# Designing a minibinder against NusB

The target is transcription antitermination protein NusB from Pseudomonadota.

Target sequence: MAKFVSEKIRKKSGARLAAVQAAYMAAFSGLSVDEVVEDFLKGEIGRYAIEEDGLSGEHLVELEEMDKPYFEKIVRGVHANKESLEKSLRLHLKDGSAYDHMNATMQALLLCAMYELAYTTDVDAKIIIQEYVDLAYAFFMKNEPKMINALLDQIAKDVRI

Starting binder: GINFDGAKAQAEEILDEVESNSGDDAEQVYRLFKIMFGPIIEKLEKKGLTDEADQLKEIRKQAKEAAKQQQQ

Modelled complex:
Amino acid sequence: MAKFVSEKIRKKSGARLAAVQAAYMAAFSGLSVDEVVEDFLKGEIGRYAIEEDGLSGEHLVELEEMDKPYFEKIVRGVHANKESLEKSLRLHLKDGSAYDHMNATMQALLLCAMYELAYTTDVDAKIIIQEYVDLAYAFFMKNEPKMINALLDQIAKDVRI
Amino acid sequence: GINFDGAKAQAEEILDEVESNSGDDAEQVYRLFKIMFGPIIEKLEKKGLTDEADQLKEIRKQAKEAAKQQQQ
């Protein structure tokens, strides 16, 4: 339950969501990673989610504060290591080209998760996997979260040993 | 700056994808649009590019309506 989760855990979960959004935005918006990161850190973007309220349409809901250093580490780490992260992702798939055919949200999620598994060794791999599977349940309606869980389990076995 | 023409083209492609799918597939495409385009719409509003932000919001609204129709 959210009220039994420490503030530090919630802020890192928020940082992971923001990192996936930032990686996605940087991939197609024409904005540099520096500009995207600066905008998120200033709280100028990524502060709101859209919620539907039945007949009257949509409204904005303000998100909790995120762990800003954790967010920046993920986004910049993904940017700096994107090619090697993608290479590793392709190697863990039966058909490496499957990565290139995934939707951009899936790619951004997997890049952030792969970065944390490979570089954030002071965080238990099971914690990282669960956090990104939780995000996948927020993003996807079908079998994607289960497939992500299996893939990240395999990756963790290779990169955490 | 923002590549608004690119962002709009991406949004229109997503709307076409919603319209080309049905059931859970259409809803999934719309849900991803809603989550992932939030920050770029916020950025446009922050820069005072209100007409541009409204154009993306209108495409999102069209995608929402298309996803609802595909449920039938």
């Amino acid at each position: 339950m959210a009220k039994f989760v420490s503030e530090k855990i919630r802020k890192k979960s928020g940082a992971r969501l923001a990192a996936v959004q930032a990686a996605y935005m940087a991939a197609f918006s024409g904005l540099s990673v520096d500009e995207v990161v600066e905008d998120f850190l200033k709280g100028e973007i990524g502060r709101y989610a859209i919620e539907e309220d039945g007949l009257s349409g949509e409204h904005l809901v303000e998100l909790e504060e995120m762990d800003k250093p954790y967010f920046e580490k993920i986004v910049r780490g993904v940017h700096a290591n994107k090619e090697s992260l993608e290479k590793s992702l392709r190697l863990h798939l039966k058909d490496g080209s499957a990565y290139d055919h995934m939707n951009a949200t899936m790619q951004a999620l997997l890049l952030c998760a792969m970065y944390e598994l490979a570089y954030t060794t002071d965080v238990d791999a099971k914690i990282i996997i669960q956090e990104y599977v939780d995000l996948a349940y927020a993003f996807f309606m079908k079998n994607e979260p289960k497939m992500i869980n299996a893939l990240l389990d395999q990756i963790a076995k290779d990169v955490r040993i | 700056g923002i590549n608004f023409d690119g962002a709009k083209a991406q949004a229109e492609e997503i709307l076409d994808e919603v319209e080309s799918n049905s059931g859970d597939d259409a809803e999934q495409v719309y849900r991803l649009f809603k989550i992932m385009f939030g920050p770029i719409i916020e950025k446009l509003e922050k820069k005072g590019l209100t007409d541009e932000a409204d154009q993306l919001k209108e495409i999102r609204k069209q995608a929402k309506e298309a996803a609802k129709q595909q449920q039938q």

Every structure and binding effect here is a computed prediction, plausible but unmeasured.

## Along the binder's second helix

Problem: Binder Asp25 forms a salt bridge with target Lys142, while binder Glu42 touches target Ile45 and hydrogen-bonds to the Gly46 backbone. What does p.Asp25Asn + p.Glu42Asp do?

Solution: The modelled interaction gets weaker. Asn25 rests on target Met141 instead, and Asp42 only grazes the target. Lost charge, shorter reach or both may be responsible.

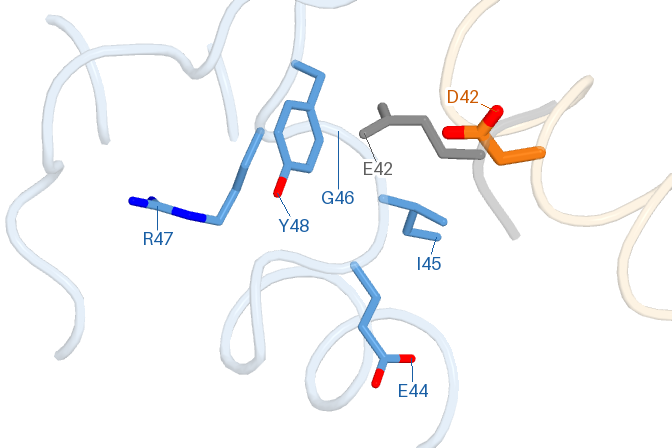
Binder p.Glu42Asp near Ile45 and Gly46, with the old side chain gray, the new one orange and target residues blue. Only one of the repeated predictions is pictured each time, with dashes for its possible hydrogen bonds; the discussion ignores those that don't recur across predictions.

Problem: Binder Arg31 hydrogen-bonds to the target's Ala138 backbone and touches Met141. Binder Lys43 lies against target Met25 and Leu31 and pairs with Glu35 and Asp39. How does p.Arg31Gln + p.Lys43Phe fare?

Solution: Predicted affinity is lower. Gln31 makes no lasting contact, and Phe43 keeps the hydrophobic packing but cannot form salt bridges. Either loss could matter.

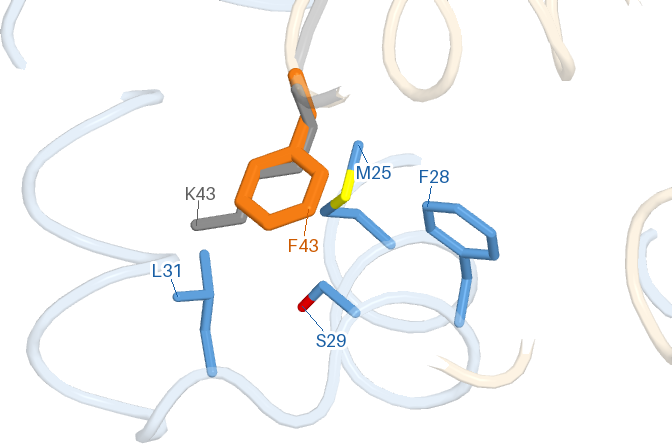
Binder p.Lys43Phe near target Met25, Ser29 and Leu31, with the old binder overlaid on the new pose.

Problem: Binder Ile40 sits against target Met25, while binder Arg60, in the third helix, touches target Ile50 and pairs with Glu58. What follows from p.Ile40Ala + p.Arg60His?

Solution: This candidate is predicted to destabilize the complex greatly. The binder cannot be placed reliably, so lost packing and charge pairing are only possible explanations.

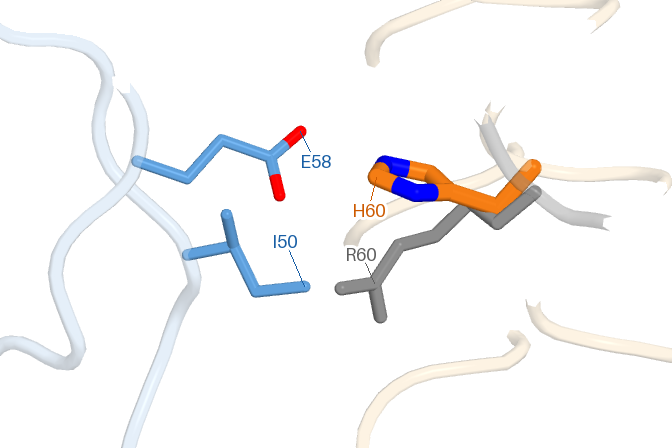
Binder p.Arg60His with target Ile50 and Glu58.

Problem: Binder Glu27 touches target Met141, and binder Met36 nestles among target Val20, Gln21, Tyr24 and Thr105. What about p.Glu27Ile + p.Met36Gln?

Solution: The modelled interaction weakens, and the binder's position becomes uncertain. Burying a polar amide in methionine's largely hydrophobic site may be costly, though neither mutation is tested alone.

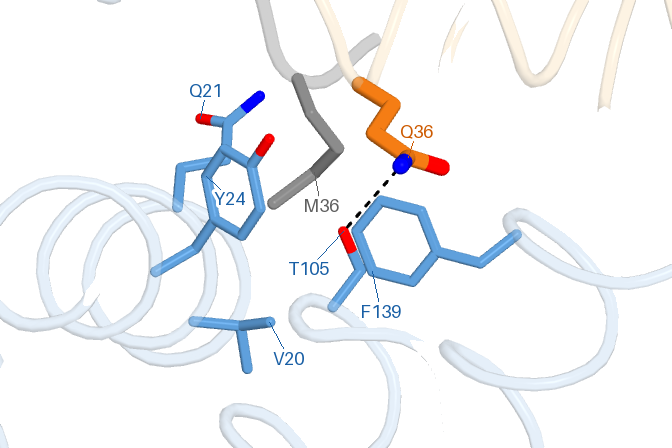
Binder p.Met36Gln among target Val20, Gln21, Tyr24 and Thr105.

Problem: Binder Leu32 lies against target Thr105, Phe139 and Phe140. What happens with p.Leu32Glu?

Solution: Predicted affinity is higher, and this candidate becomes the working design. Glu32 hydrogen-bonds to target Asn103, suggesting that this seemingly greasy site rewards a side chain able to reach its polar rim.

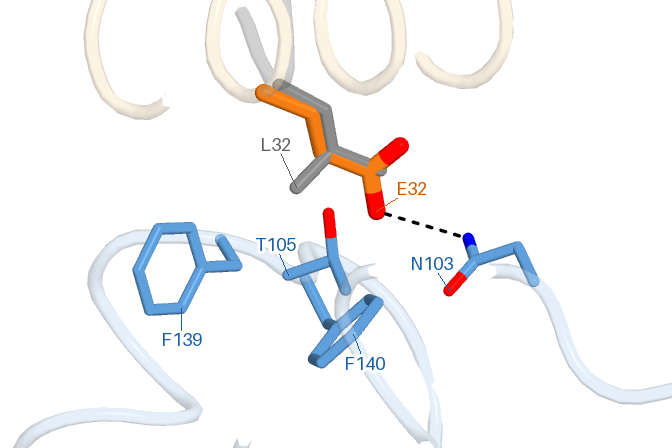
Binder p.Leu32Glu with target Asn103, Thr105, Phe139 and Phe140.

Problem: Binder Phe37 meets the rings of target Tyr24 and Phe28. How does p.Phe37Ile compare?

Solution: It is predicted to destabilize the complex. Ile37 holds no consistent contact, probably because its shorter, branched side chain cannot reach those rings.

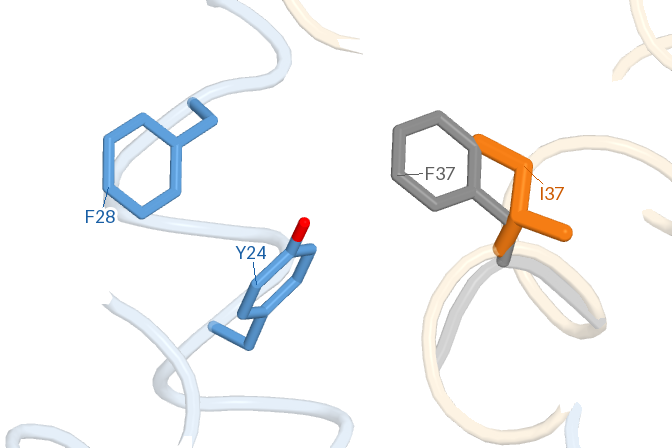
Binder p.Phe37Ile beside target Tyr24 and Phe28.

Problem: Binder Arg31 still engages the target's Ala138 backbone and Met141. What does p.Arg31Trp do?

Solution: The modelled interaction gets weaker. Trp31 finds no stable partner, and binder Gln28, Tyr30 and Lys34 each lose a contact. A rigid ring seems a poor substitute for a long, flexible hydrogen-bond donor.

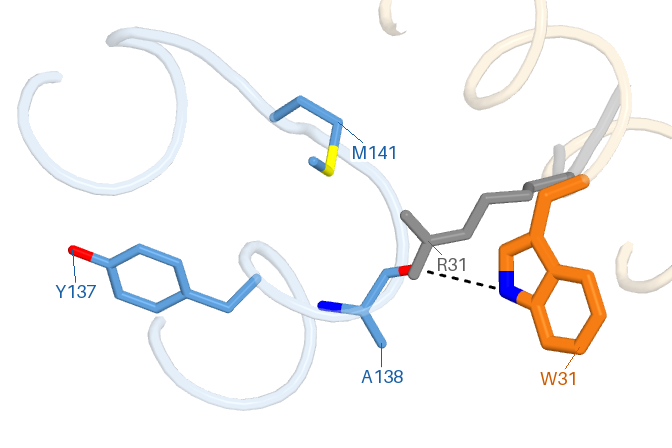
Binder p.Arg31Trp near target Tyr137, Ala138 and Met141.

## The flanks of the interface

Problem: Binder Lys47 and Lys68 have no regular contact with the target. What comes of p.Lys47Arg + p.Lys68Tyr?

Solution: The pair is predicted to stabilize the complex, and both join the working design. Arg47 forms a salt bridge with target Glu35, and Tyr68 leans on target Leu55. Either or both may help by widening the interface.

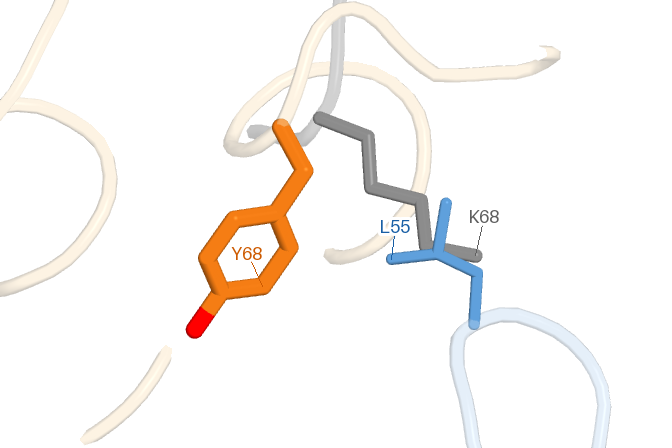
Binder p.Lys68Tyr beside target Leu55.

Problem: Binder Ala7, in the first helix, touches target Phe28. How does p.Ala7Leu fare?

Solution: The modelled interaction gets stronger, and the mutation is kept. Leu7 reaches both Phe28 and Ser29 on the target, probably filling space that alanine leaves empty.

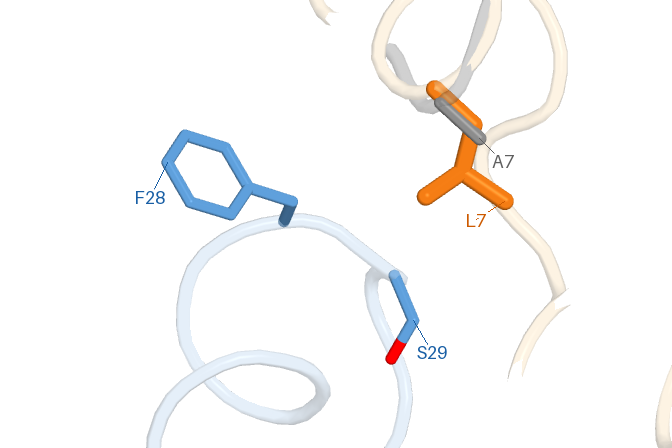
Binder p.Ala7Leu with target Phe28 and Ser29.

Problem: Binder Tyr30 hydrogen-bonds to target Glu52, while binder Lys34 pairs with that glutamate and touches target Ile50. What about p.Tyr30Phe + p.Lys34Tyr?

Solution: Predicted affinity is lower. Phe30 settles on target Leu55, and Tyr34 on target Ile50 and Leu60. Both polar links to Glu52 vanish, along with the salt bridges of binder Arg60 and Lys64. The new packing apparently cannot compensate on this acidic surface.

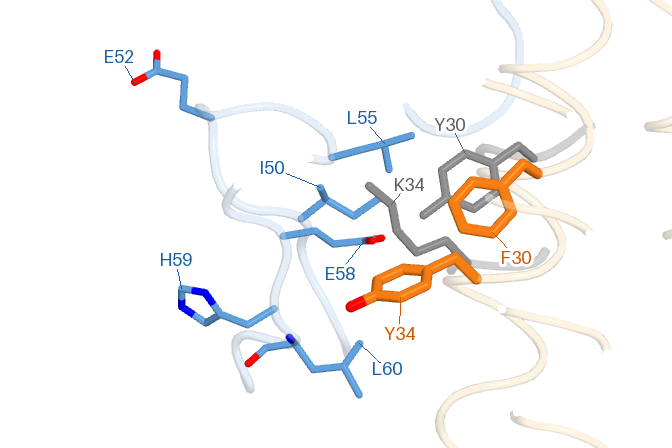
Binder p.Tyr30Phe + p.Lys34Tyr near target Ile50, Glu52, Leu55 and Leu60.

Problem: Binder Leu7 touches target Phe28 and Ser29, while binder Glu32 bonds to target Asn103 and contacts Thr105 and Phe139. What does p.Leu7Trp + p.Glu32Leu do?

Solution: The modelled interaction weakens, even though Trp7 adds contacts with target Met25 and Leu31. Leu32 gives up the Asn103 bond. Undoing that earlier gain could explain the result, so tryptophan's own effect remains unclear.

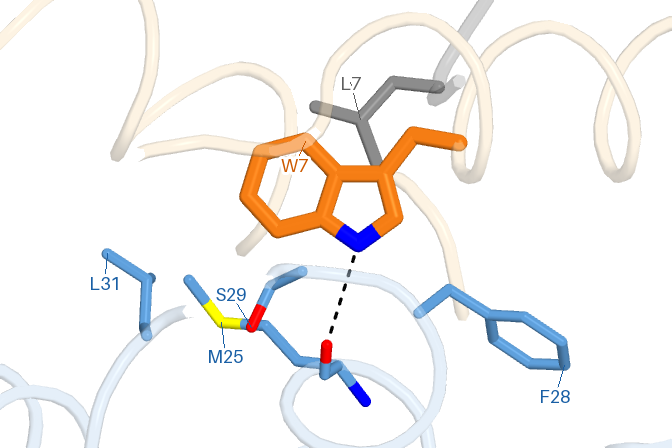
Binder p.Leu7Trp among target Met25, Phe28, Ser29 and Leu31.

Problem: Binder Gln10 rests on target Phe28, and binder Asp24 just brushes target Met141. How does p.Gln10Ile + p.Asp24Trp compare?

Solution: Predicted affinity is essentially unchanged, and neither mutation is kept. Ile10 still meets Phe28 and Trp24 finds no lasting partner, so the added hydrophobic surface seems to go unused.

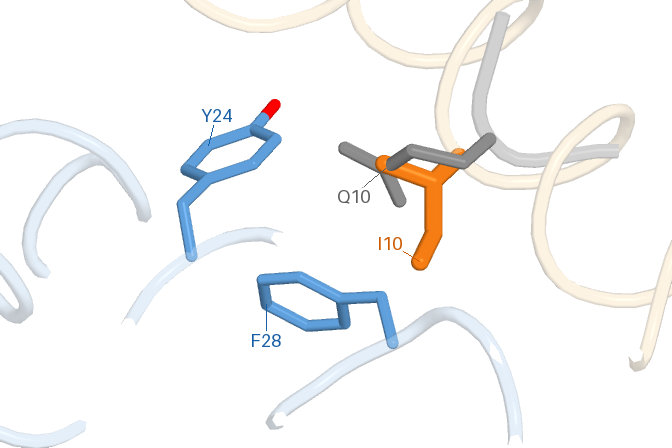
Binder p.Gln10Ile beside target Tyr24 and Phe28.

## Around the target's loops and strands

Problem: Binder Glu19 has no regular target contact, while binder Asp25 touches target Lys142 and forms a salt bridge with it. What follows from p.Glu19Lys + p.Asp25Glu?

Solution: Predicted affinity is higher, and both mutations carry forward. Lys19 stays uninvolved, Glu25 touches Lys142 without the salt bridge, and binder Gln28 gains a hydrogen bond to the target's Ala138 backbone. These contacts do not clearly explain the gain.

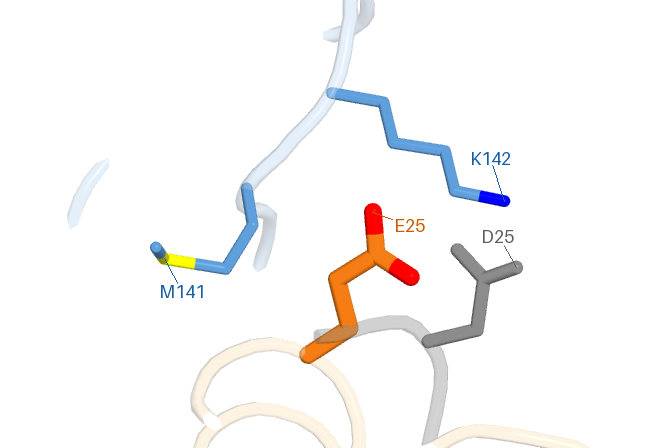
Binder p.Asp25Glu near target Met141 and Lys142.

Problem: Binder Tyr30 and Lys64 both engage target Glu52, and Lys64 also bonds to the target's Gly57 backbone. What happens with p.Tyr30Arg + p.Lys64Asn?

Solution: This candidate is predicted to destabilize the complex. Arg30 forms a salt bridge with Glu52 and Asn64 bonds to target Glu58, but these may not repay the loss of Lys64's contacts and binder Gln28's bonds to the target backbone.

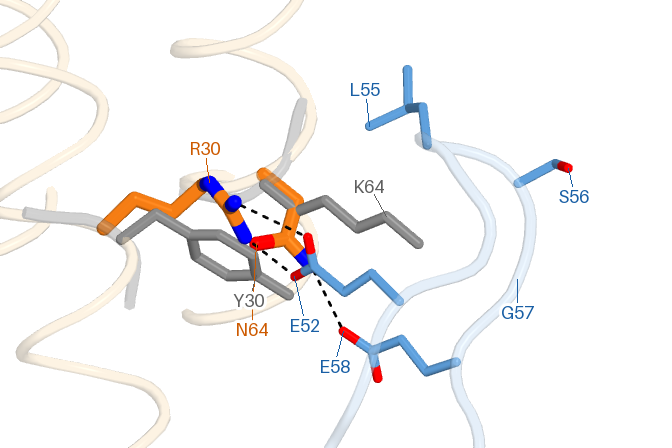
Binder p.Tyr30Arg + p.Lys64Asn with target Glu52, Gly57 and Glu58.

Problem: Binder Asp24 only skims target Met141. What does p.Asp24Gln do?

Solution: The modelled interaction stays about the same, so the working design keeps Asp24. Gln24 does settle against Met141, but that contact appears to add little.

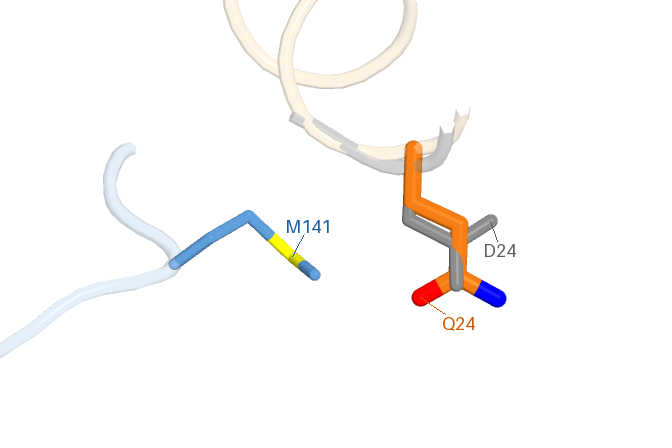
Binder p.Asp24Gln beside target Met141.

Problem: Binder Pro39 fits against target Gln21, Phe40 and Ile45. How does p.Pro39Asn fare?

Solution: Predicted affinity is lower. Asn39 hydrogen-bonds to target Gln21 and the Gly46 backbone, while binder Glu42 loses its own bond to Gly46. The new bonds may not cover that loss and the cost of stripping water from an amide.

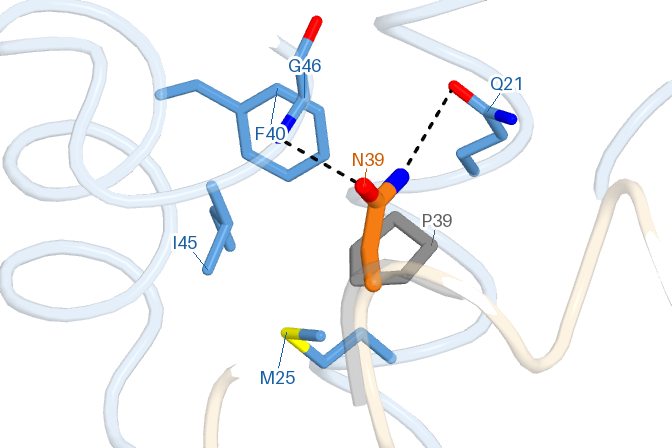
Binder p.Pro39Asn among target Gln21, Phe40, Ile45 and Gly46.

## The whole interface

The best design carries p.Ala7Leu + p.Glu19Lys + p.Asp25Glu + p.Leu32Glu + p.Lys47Arg + p.Lys68Tyr. Its predicted affinity is far higher than the starting binder's, and its interface is modelled with confidence.

Final binder: GINFDGLKAQAEEILDEVKSNSGDEAEQVYREFKIMFGPIIEKLEKRGLTDEADQLKEIRKQAKEAAYQQQQ

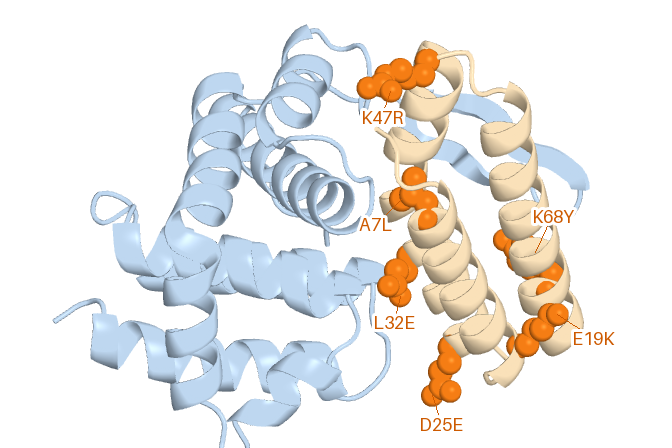
The final complex, with the target pale blue, the binder pale orange and side chains that differ from the start as orange spheres.

The predictions favor a hydrophobic center on the binder's second helix: Ile35, Met36, aromatic Phe37, compact Pro39 and Ile40, facing the target around Gln21, Tyr24 and Met25. Beside it, they prefer leucine to alanine at binder position 7, against target Phe28, and glutamate to leucine at 32, within reach of target Asn103.

Around that center, they favor positive charges and hydrogen-bond donors opposite the target's acids. Binder Lys43 and Arg47 serve the target's Glu35 and Asp39 patch, while binder Tyr30, Lys34, Arg60 and Lys64 serve its Glu52 and Glu58 patch. Binder Tyr68 adds a ring against target Leu55.

The predictions argue against swapping these polar partners for hydrophobic rings, or making the center smaller or more polar, though much of that evidence comes from paired mutations. They also disfavor the replacements tried for binder Arg31, although it has no steady contact in the final model. A new contact is worth judging against those it displaces.